# Fitting a minibinder to acyl-protein thioesterase 1

How can a small protein cover a surface where oily side chains lie among charged and polar ones? Burying the oily groups is favorable, but every polar group cut off from water needs a new partner. That is the problem posed by this site on acyl-protein thioesterase 1 from Microbotryomycetes, much of which is built from loops.

The target sequence: MDPLIVKAPSEHTATIIFSHGLGDTAQGWLSAEQFSPHFPNLKWVLTNAPRREVTFAPGQKMTSWFDVRGLGGQPRDEDTEGMLASVEVIKQLVAAEERAGIPSERVVVGGFSQGGVISLLTGLTLEKQLAGILCLSGYLGLTHDNKINGLQQPISKTTPFFWGHGEADQMIKFDKAQRGHQRLLELGLSKLEWHAYPRMPHTLGQQETLDVVRWLQTVLA

The starting binder, 64 residues long: MLKMIMKVVLRVLGGREVPGFPKLMVKVLEGVDEYKAENGIAEDEDVPEEIVEKIVKKVIKEMQ

Backbone model:
């Protein structure tokens, strides 16, 4: 399914590619229009995950970037191929922006939940400088057997990352995100901004929205 | 219990797409928490599937 485009209000000079989570759609993130007054030169590319049957719920199709083999993101049974295939889809969207005249240094890659997972992996594995990586209520995949260490590109270490997570999140437990944050520090990231929100559930909260606006203003300055 | 709640949500949806699925899930989980509080059910204790289904249907209707 084609991405949903929210046009830049003025001259298009930067792009954010934003990916939804399990069971959601690009339309579910049209609230991104609330950011347009703050970012007149920013286009939003709201991606759509393919519909697929996920292992935890056989016989049911839903939008999913990779297979779900246990809720809460069970580490040892991760869908490595699905995660990397989705990362490749996002990398192709970055390349498309470049072909349209927007350098990768003016492209932010972000997402919520599963979309955050594939965004973190994109930022760690792309051989090009991005403006930043935005992870909202996601986790770091491919940590089992240090798979991510073998895939990491050195340029990722200076790419800005924003990671926000709610301490009240019942879909992706906070300690899983916290372990992922620690792992990014161990991978040598030098521009990692981390926010823990004490009462936020699995959502984009009001304070997090303000923090995202400020961070985006910085990385797109 | 999260696994059972998600399976009920998917069954009630019957393959329909739901823009804002995370908001749906949060509202469902809040409804389950409210039910537990009103009925003296512990946080780690399961709510019957029939009750979860009623909560899910109510939330979906309210979001339409």
């Amino acid at each position: 399914m084609d991405p949903l485009i929210v046009k830049a209000p003025s001259e298009h000079t930067a792009t954010i590619i934003f990916s939804h989570g399990l069971g959601d759609t690009a339309q579910g993130w049209l609230s991104a229009e609330q950011f347009s007054p703050h970012f007149p030169n920013l286009k939003w590319v709201l991606t759509n995950a393919p519909r697929r049957e996920v292992t935890f719920a056989p016989g049911q199709k839903m939008t999913s970037w990779f297979d779900v083999r246990g809720l809460g993101g069970q580490p040892r049974d991760e869908d490595t191929e699905g995660m990397l295939a989705s990362v490749e889809v996002i990398k192709q969207l970055v390349a498309a922006e470049e072909r349209a005249g927007i350098p990768s240094e003016r492209v932010v890659v972000g997402g919520f939940s599963q979309g955050g997972v594939i965004s973190l992996l994109t930022g760690l594995t792309l051989e090009k400088q991005l403006a930043g990586i935005l992870c909202l209520s996601g986790y770091l995949g491919l940590t089992h057997d240090n798979k991510i260490n073998g895939l990491q590109q050195p340029i990722s270490k200076t790419t800005p990352f924003f990671w926000g997570h709610g301490e009240a999140d019942q879909m992706i437990k906070f300690d899983k995100a916290q372990r992922g944050h620690q792992r990014l520090l161990e991978l040598g990231l030098s521009k990692l901004e981390w926010h823990a929100y004490p009462r936020m559930p699995h959502t984009l909260g009001q304070q997090e929205t303000l923090d995202v606006v400020r961070w985006l203003q910085t990385v797109l300055a | 219990m999260l696994k059972m709640i998600m399976k009920v949500v998917l069954r009630v949806l019957g393959g329909r797409e739901v823009p804002g699925f995370p908001k749906l899930m949060v509202k469902v989980l809040e409804g389950v928490d409210e039910y537990k509080a009103e009925n003296g059910i512990a946080e780690d204790e399961d709510v019957p599937e029939e009750i979860v289904e009623k909560i899910v249907k109510k939330v979906i209707k309210e979001m339409q």

The binder meets the target with two helices and the loop between them. Every structure and every verdict on binding here comes from computation, not experiment. Each step makes one mutation in the baseline, the best design so far, and is judged against it.

## The loop and the first helix

Problem 1. Gly20, in the binder's loop, hydrogen-bonds through its backbone to the target's Asp24. What happens when G20V gives it a branched side chain?

Solution. The variant is far inferior by the score, and the model cannot place it reliably on the target. Glycine permits tight approaches and unusual backbone angles, and valine may deny the loop one or both.

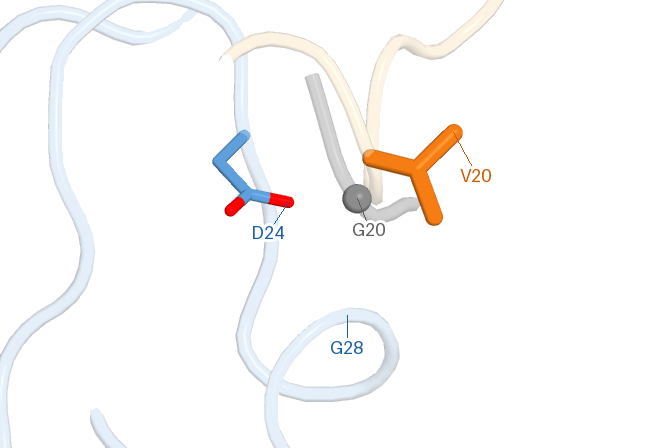
G20V overlaid on the baseline's pose near Asp24 and Gly28, with the old side chain gray, the new one orange and target residues blue. Throughout, dashed lines are the polar contacts of just the one model drawn; some don't hold up in repeat predictions, and the text doesn't count them.

Problem 2. In the binder's first helix, Met6 rests against the target's Phe56 and Leu71. What does M6G do?

Solution. It is expected to hurt greatly, and no dependable binding arrangement emerges. Glycine removes a hydrophobic contact and also tends to destabilize helices, so either effect could be responsible.

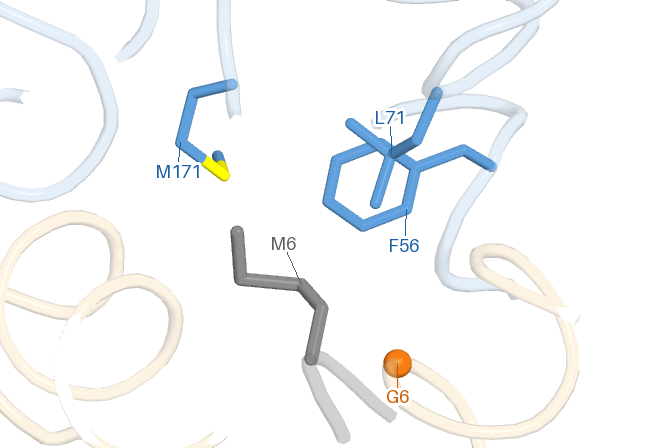
M6G with the target's Phe56, Leu71 and Met171.

## The loop near the target's Asp24 and Thr25

Problem 3. Return to the binder's Gly20 and its backbone bond to the target's Asp24. How does the polar substitution G20N fare?

Solution. By the score it is inferior, with an uncertain position on the target. Asparagine tolerates some of glycine's backbone angles, so the loop may simply lack room for a side chain as it now sits.

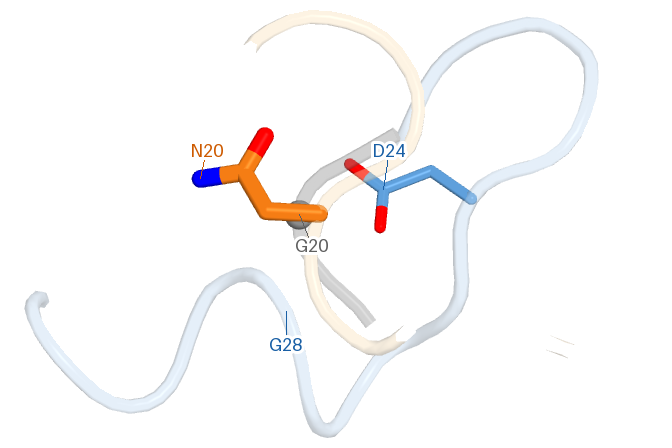
G20N overlaid on the baseline's pose, with the target's Asp24 and Gly28.

Problem 4. The binder's Val18 only grazes the target's Gly23 and Asp24. What follows from putting a charge there with V18E?

Solution. The mutation is expected to hurt, and the complex is too uncertain to read contacts from. Repulsion from Asp24 is plausible, as is a change in loop shape. Even a residue with little contact can matter.

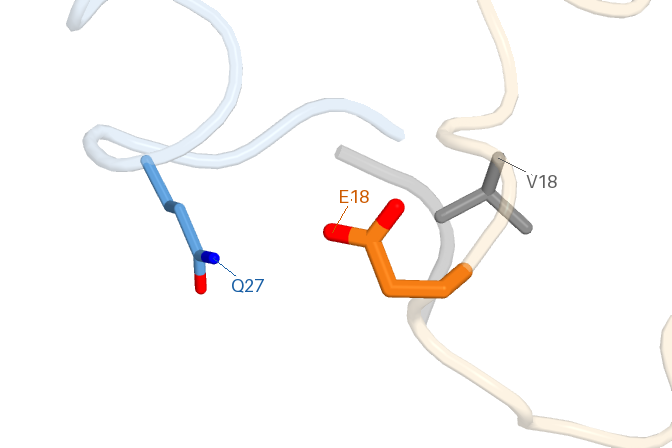
V18E overlaid on the baseline's pose, with the target's Gln27.

Problem 5. Pro19 of the binder's loop lies against the target's Gln27. What is the effect of P19R?

Solution. Arginine is inferior by the score and yields no trustworthy docked structure. Its long, charged side chain may suit this spot poorly, though there are no contacts to confirm that.

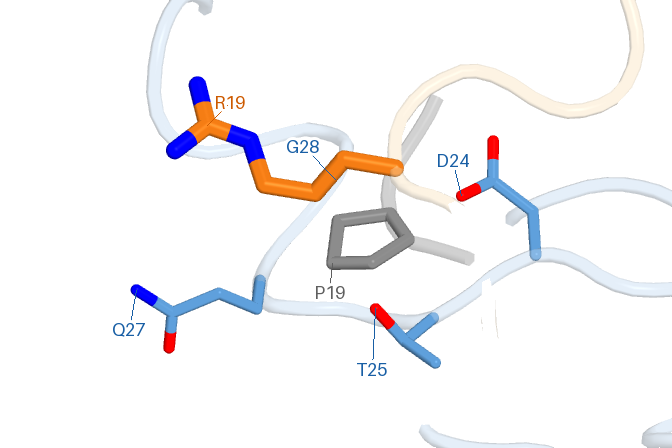
P19R with the target's Asp24, Thr25, Gln27 and Gly28.

Problem 6. The binder's Glu17 touches the target's Thr25. What happens when E17Q swaps its acid for an amide?

Solution. This design is superior by the score and becomes the baseline. Gln17 keeps the Thr25 contact and now both touches and hydrogen-bonds to the target's Arg51, while the binder's Phe21 gains contact with the target's Met62. You might expect glutamate to be the better partner for arginine, but a neutral group is probably easier to bury, especially near the acidic Asp24.

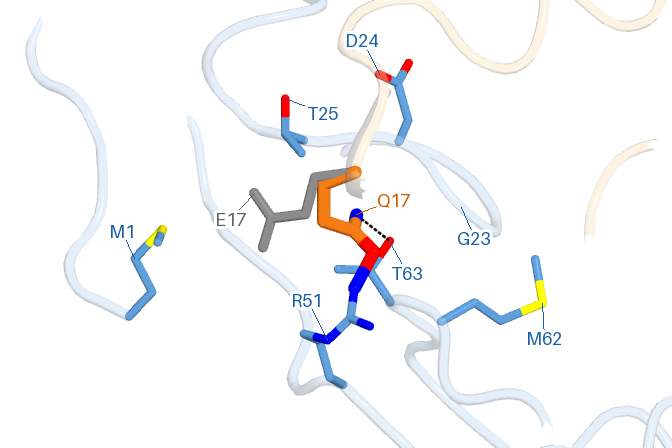
E17Q with target residues including Asp24, Thr25, Arg51 and Met62.

Problem 7. With Gln17 in place, consider the binder's Gly20, bonded through its backbone to the target's Asp24. What does the long, flexible side chain of G20M do?

Solution. It is expected to hurt a great deal, and the binder's placement is unresolved. As with valine and asparagine, the loop in this baseline seems unable to accommodate a side chain here.

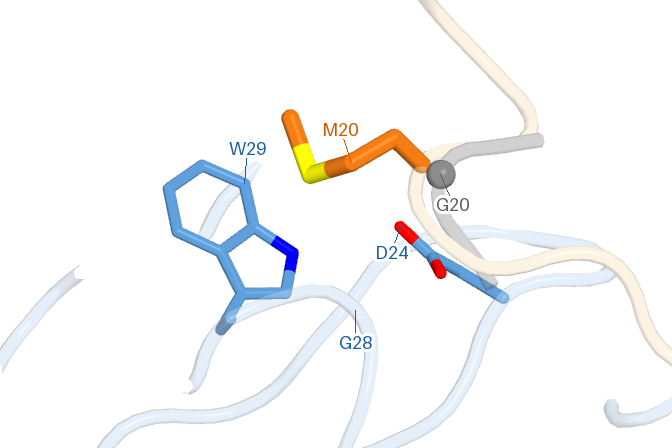
G20M with the target's Asp24, Gly28 and Trp29.

## The two helices and the loop between them

Problem 8. Near the start of the binder's second helix, Pro22 contacts the target's Asp24 and Phe112. How does P22H compare?

Solution. Histidine is expected to help, and it is carried forward alongside Gln17. It keeps Phe112 and reaches the target's Trp29, His202 and Thr203, although it no longer packs against Asp24 in this model. A flat, polar ring probably suits this mix of aromatic and polar neighbors. Removing proline also frees the backbone and restores an amide hydrogen.

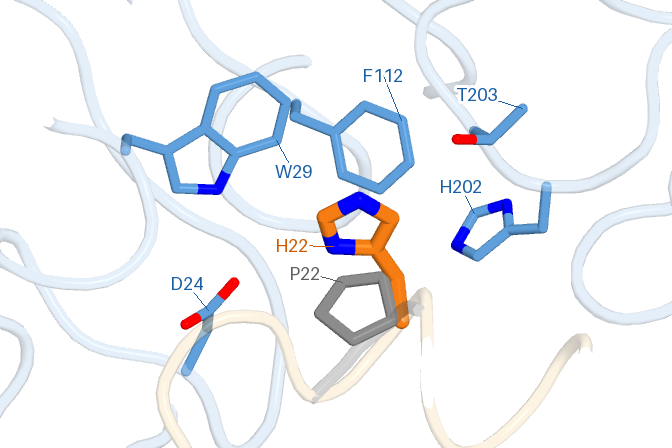
P22H with the target's Asp24, Trp29, Phe112, His202 and Thr203.

Problem 9. The binder's Gln17 touches the target's Thr25 and Arg51 and hydrogen-bonds to the latter. What changes with the shorter side chain of Q17T?

Solution. The score is essentially level, so Gln17 stays. Threonine gives up the packing against Arg51 but retains the hydrogen bond and the Thr25 contact. A neutral polar group able to make that bond appears to matter more than length.

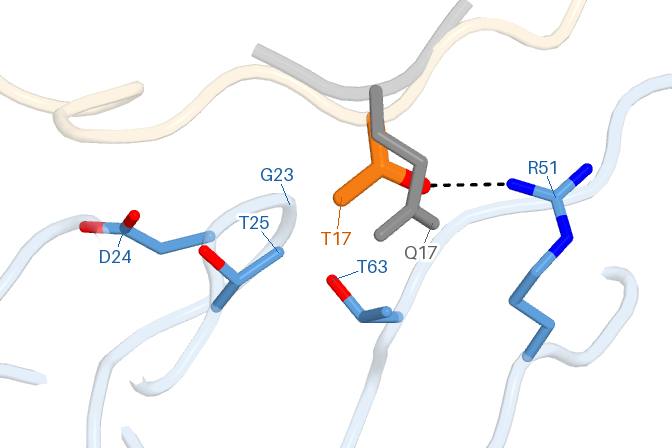
Q17T with target residues including Thr25, Arg51 and Thr63.

Problem 10. In the binder's first helix, Leu2 sits against the target's Leu71 and Met171. What comes of the aromatic substitution L2F?

Solution. The result is far inferior by the score. Phenylalanine touches the same two residues, so the contacts do not explain the drop. Perhaps its rigid ring fits them less well than leucine's branches do.

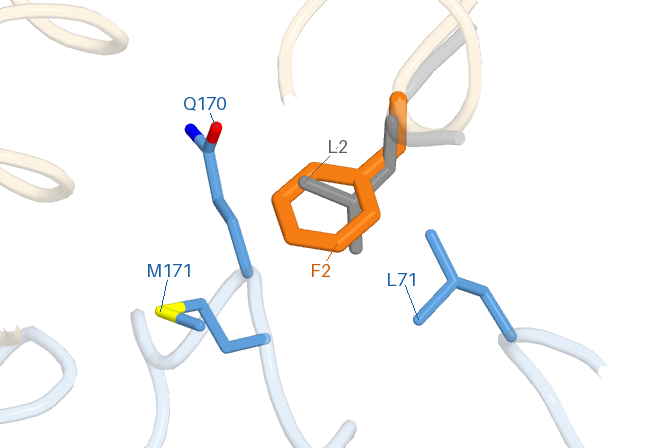
L2F with the target's Leu71, Gln170 and Met171.

Problem 11. The baseline carries Gln17 and His22, and its Gly20 still makes a backbone bond to the target's Asp24. What does G20M do here?

Solution. This time it is superior by the score, and Met20 joins the baseline. It lies against the target's Gly28 and Trp29 in place of glycine's bond. The binder's Pro19 gains backbone hydrogen bonds with the target's Thr25, and its Phe21 trades packing against Asp24 for a backbone bond to it.

The only difference from step 7 is P22H, so the predicted benefit of methionine depends on that mutation. Replacing proline may let the loop settle differently and make room, or histidine may anchor it well enough to tolerate the shift.

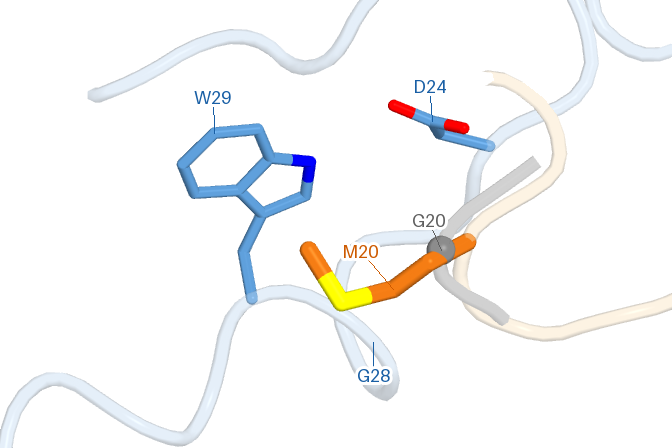
G20M with the target's Asp24, Gly28 and Trp29.

Problem 12. Farther along the binder's second helix, Leu29 contacts the target's Gln170 and Met171. How does L29F fare?

Solution. It is expected neither to help nor to hurt, and leucine remains. The ring keeps both partners, while the binder's Lys7 loses contact with the target's Ala57. This position seems less particular about shape than position 2.

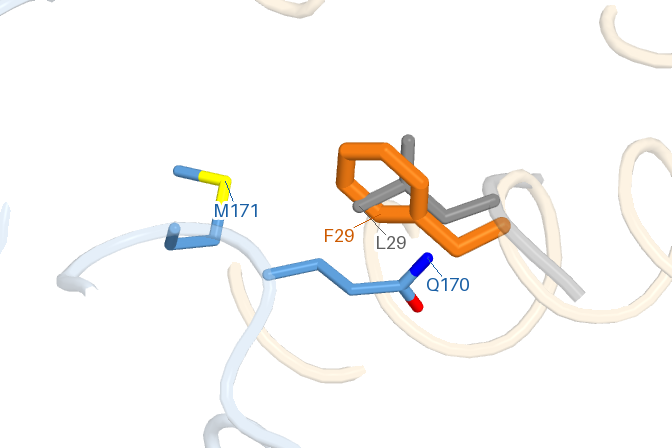
L29F with the target's Gln170 and Met171.

Problem 13. The binder's Pro19 now hydrogen-bonds through its backbone to the target's Thr25. What is the consequence of P19M?

Solution. The score hardly separates the two, so Pro19 is kept. Methionine preserves those bonds and adds contact with the target's Gln27 and Gly28, and the binder's Gln17 gains a bond to the backbone of the target's Gly23. The backbone probably does the main work here. Arginine's showing in step 5 could reflect either its charge or the earlier baseline.

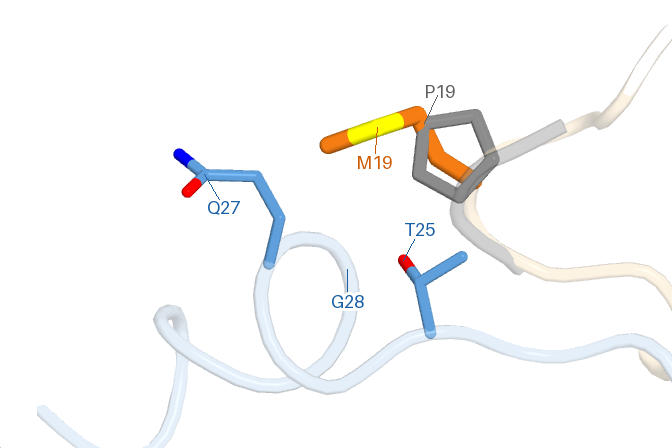
P19M with the target's Thr25, Gln27 and Gly28.

Problem 14. Take the binder's Leu2 again, against the target's Leu71 and Met171. What happens when L2A shortens it?

Solution. Alanine is inferior by the score. It loses Met171 and only brushes the target's Leu71 and Gln170. Elsewhere, the binder's Leu10 gains the target's Phe56 and its Lys7 loses Ala57. Together with L2F, this suggests a spot that needs filling, but with a side chain of about leucine's size and shape.

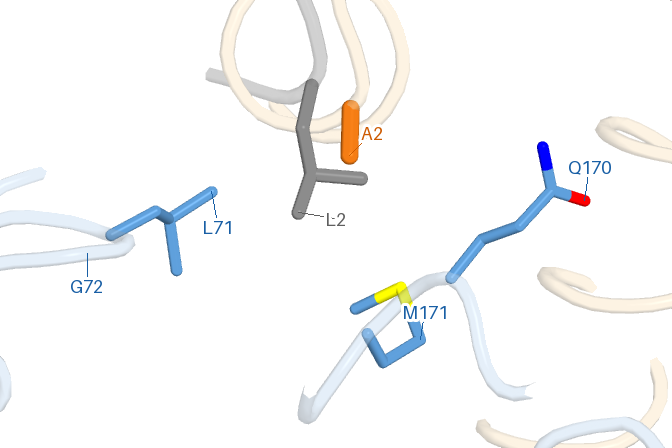
L2A with the target's Leu71, Gly72, Gln170 and Met171.

Problem 15. Leu10, in the binder's first helix, rests on the target's Gln60 and Met62. What does L10Y do?

Solution. It is expected to hurt, and the baseline stands. Tyrosine keeps both partners and reaches the target's Ala57, which the binder's Lys7 loses. The binder's Gly15 and Gln17 also gain hydrogen bonds, to the target's Gln60 and Gly23 respectively. These gains do not account for the outcome, though the bulky ring may disturb the helix's seating.

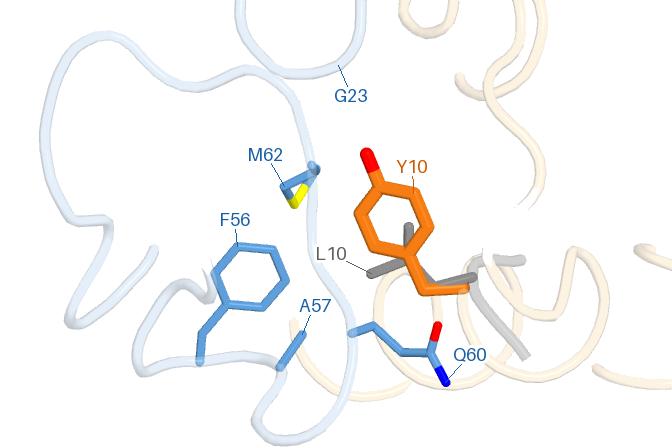
L10Y with target residues including Phe56, Ala57, Gln60 and Met62.

## The whole interface

The best design overall is the one from step 11, carrying E17Q, P22H and G20M. It is far superior to the start by the score, and its interface is predicted with confidence.

Its sequence: MLKMIMKVVLRVLGGRQVPMFHKLMVKVLEGVDEYKAENGIAEDEDVPEEIVEKIVKKVIKEMQ

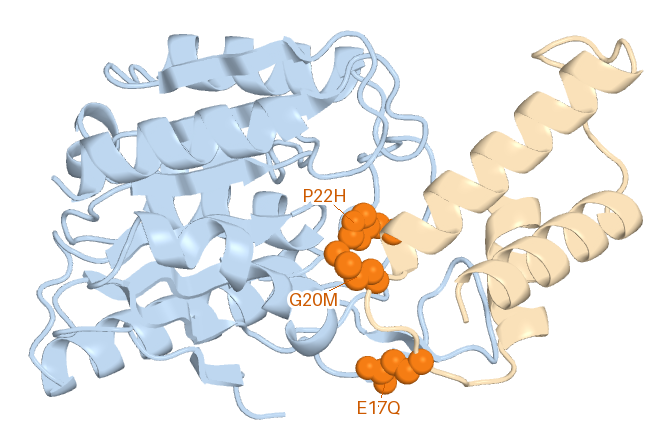
The final complex, with the target pale blue, the binder pale orange and side chains that differ from the start as orange spheres.

So what does this target want? On the binder's first helix, the predictions favor nonaromatic hydrophobic side chains: Leu2 and Met6 against the target's Leu71 and Met171, with Met6 also on Phe56, and Leu10 against Gln60 and Met62.

In the loop, they favor a neutral polar residue at 17, glutamine or threonine, that bonds to the target's Arg51. Position 19 offers its backbone to Thr25 and accepts proline or methionine. Methionine at 20 covers the target's Gly28 and Trp29, but is favored only once His22 is present.

On the second helix, the final model has His22 hydrogen-bonded to the target's Asp24 and nestled among Trp29, Phe112, His202 and Thr203. Leucine or phenylalanine serves at 29. The binder's Phe21, Met25, Val26 and Asp33 add contacts, though no step tests them.

The predictions disfavor phenylalanine or alanine at 2, glycine at 6 and tyrosine at 10. In the backgrounds tried, they also disfavor glutamate at 17 or 18, arginine at 19, and valine, asparagine or methionine at 20 while position 22 is still proline.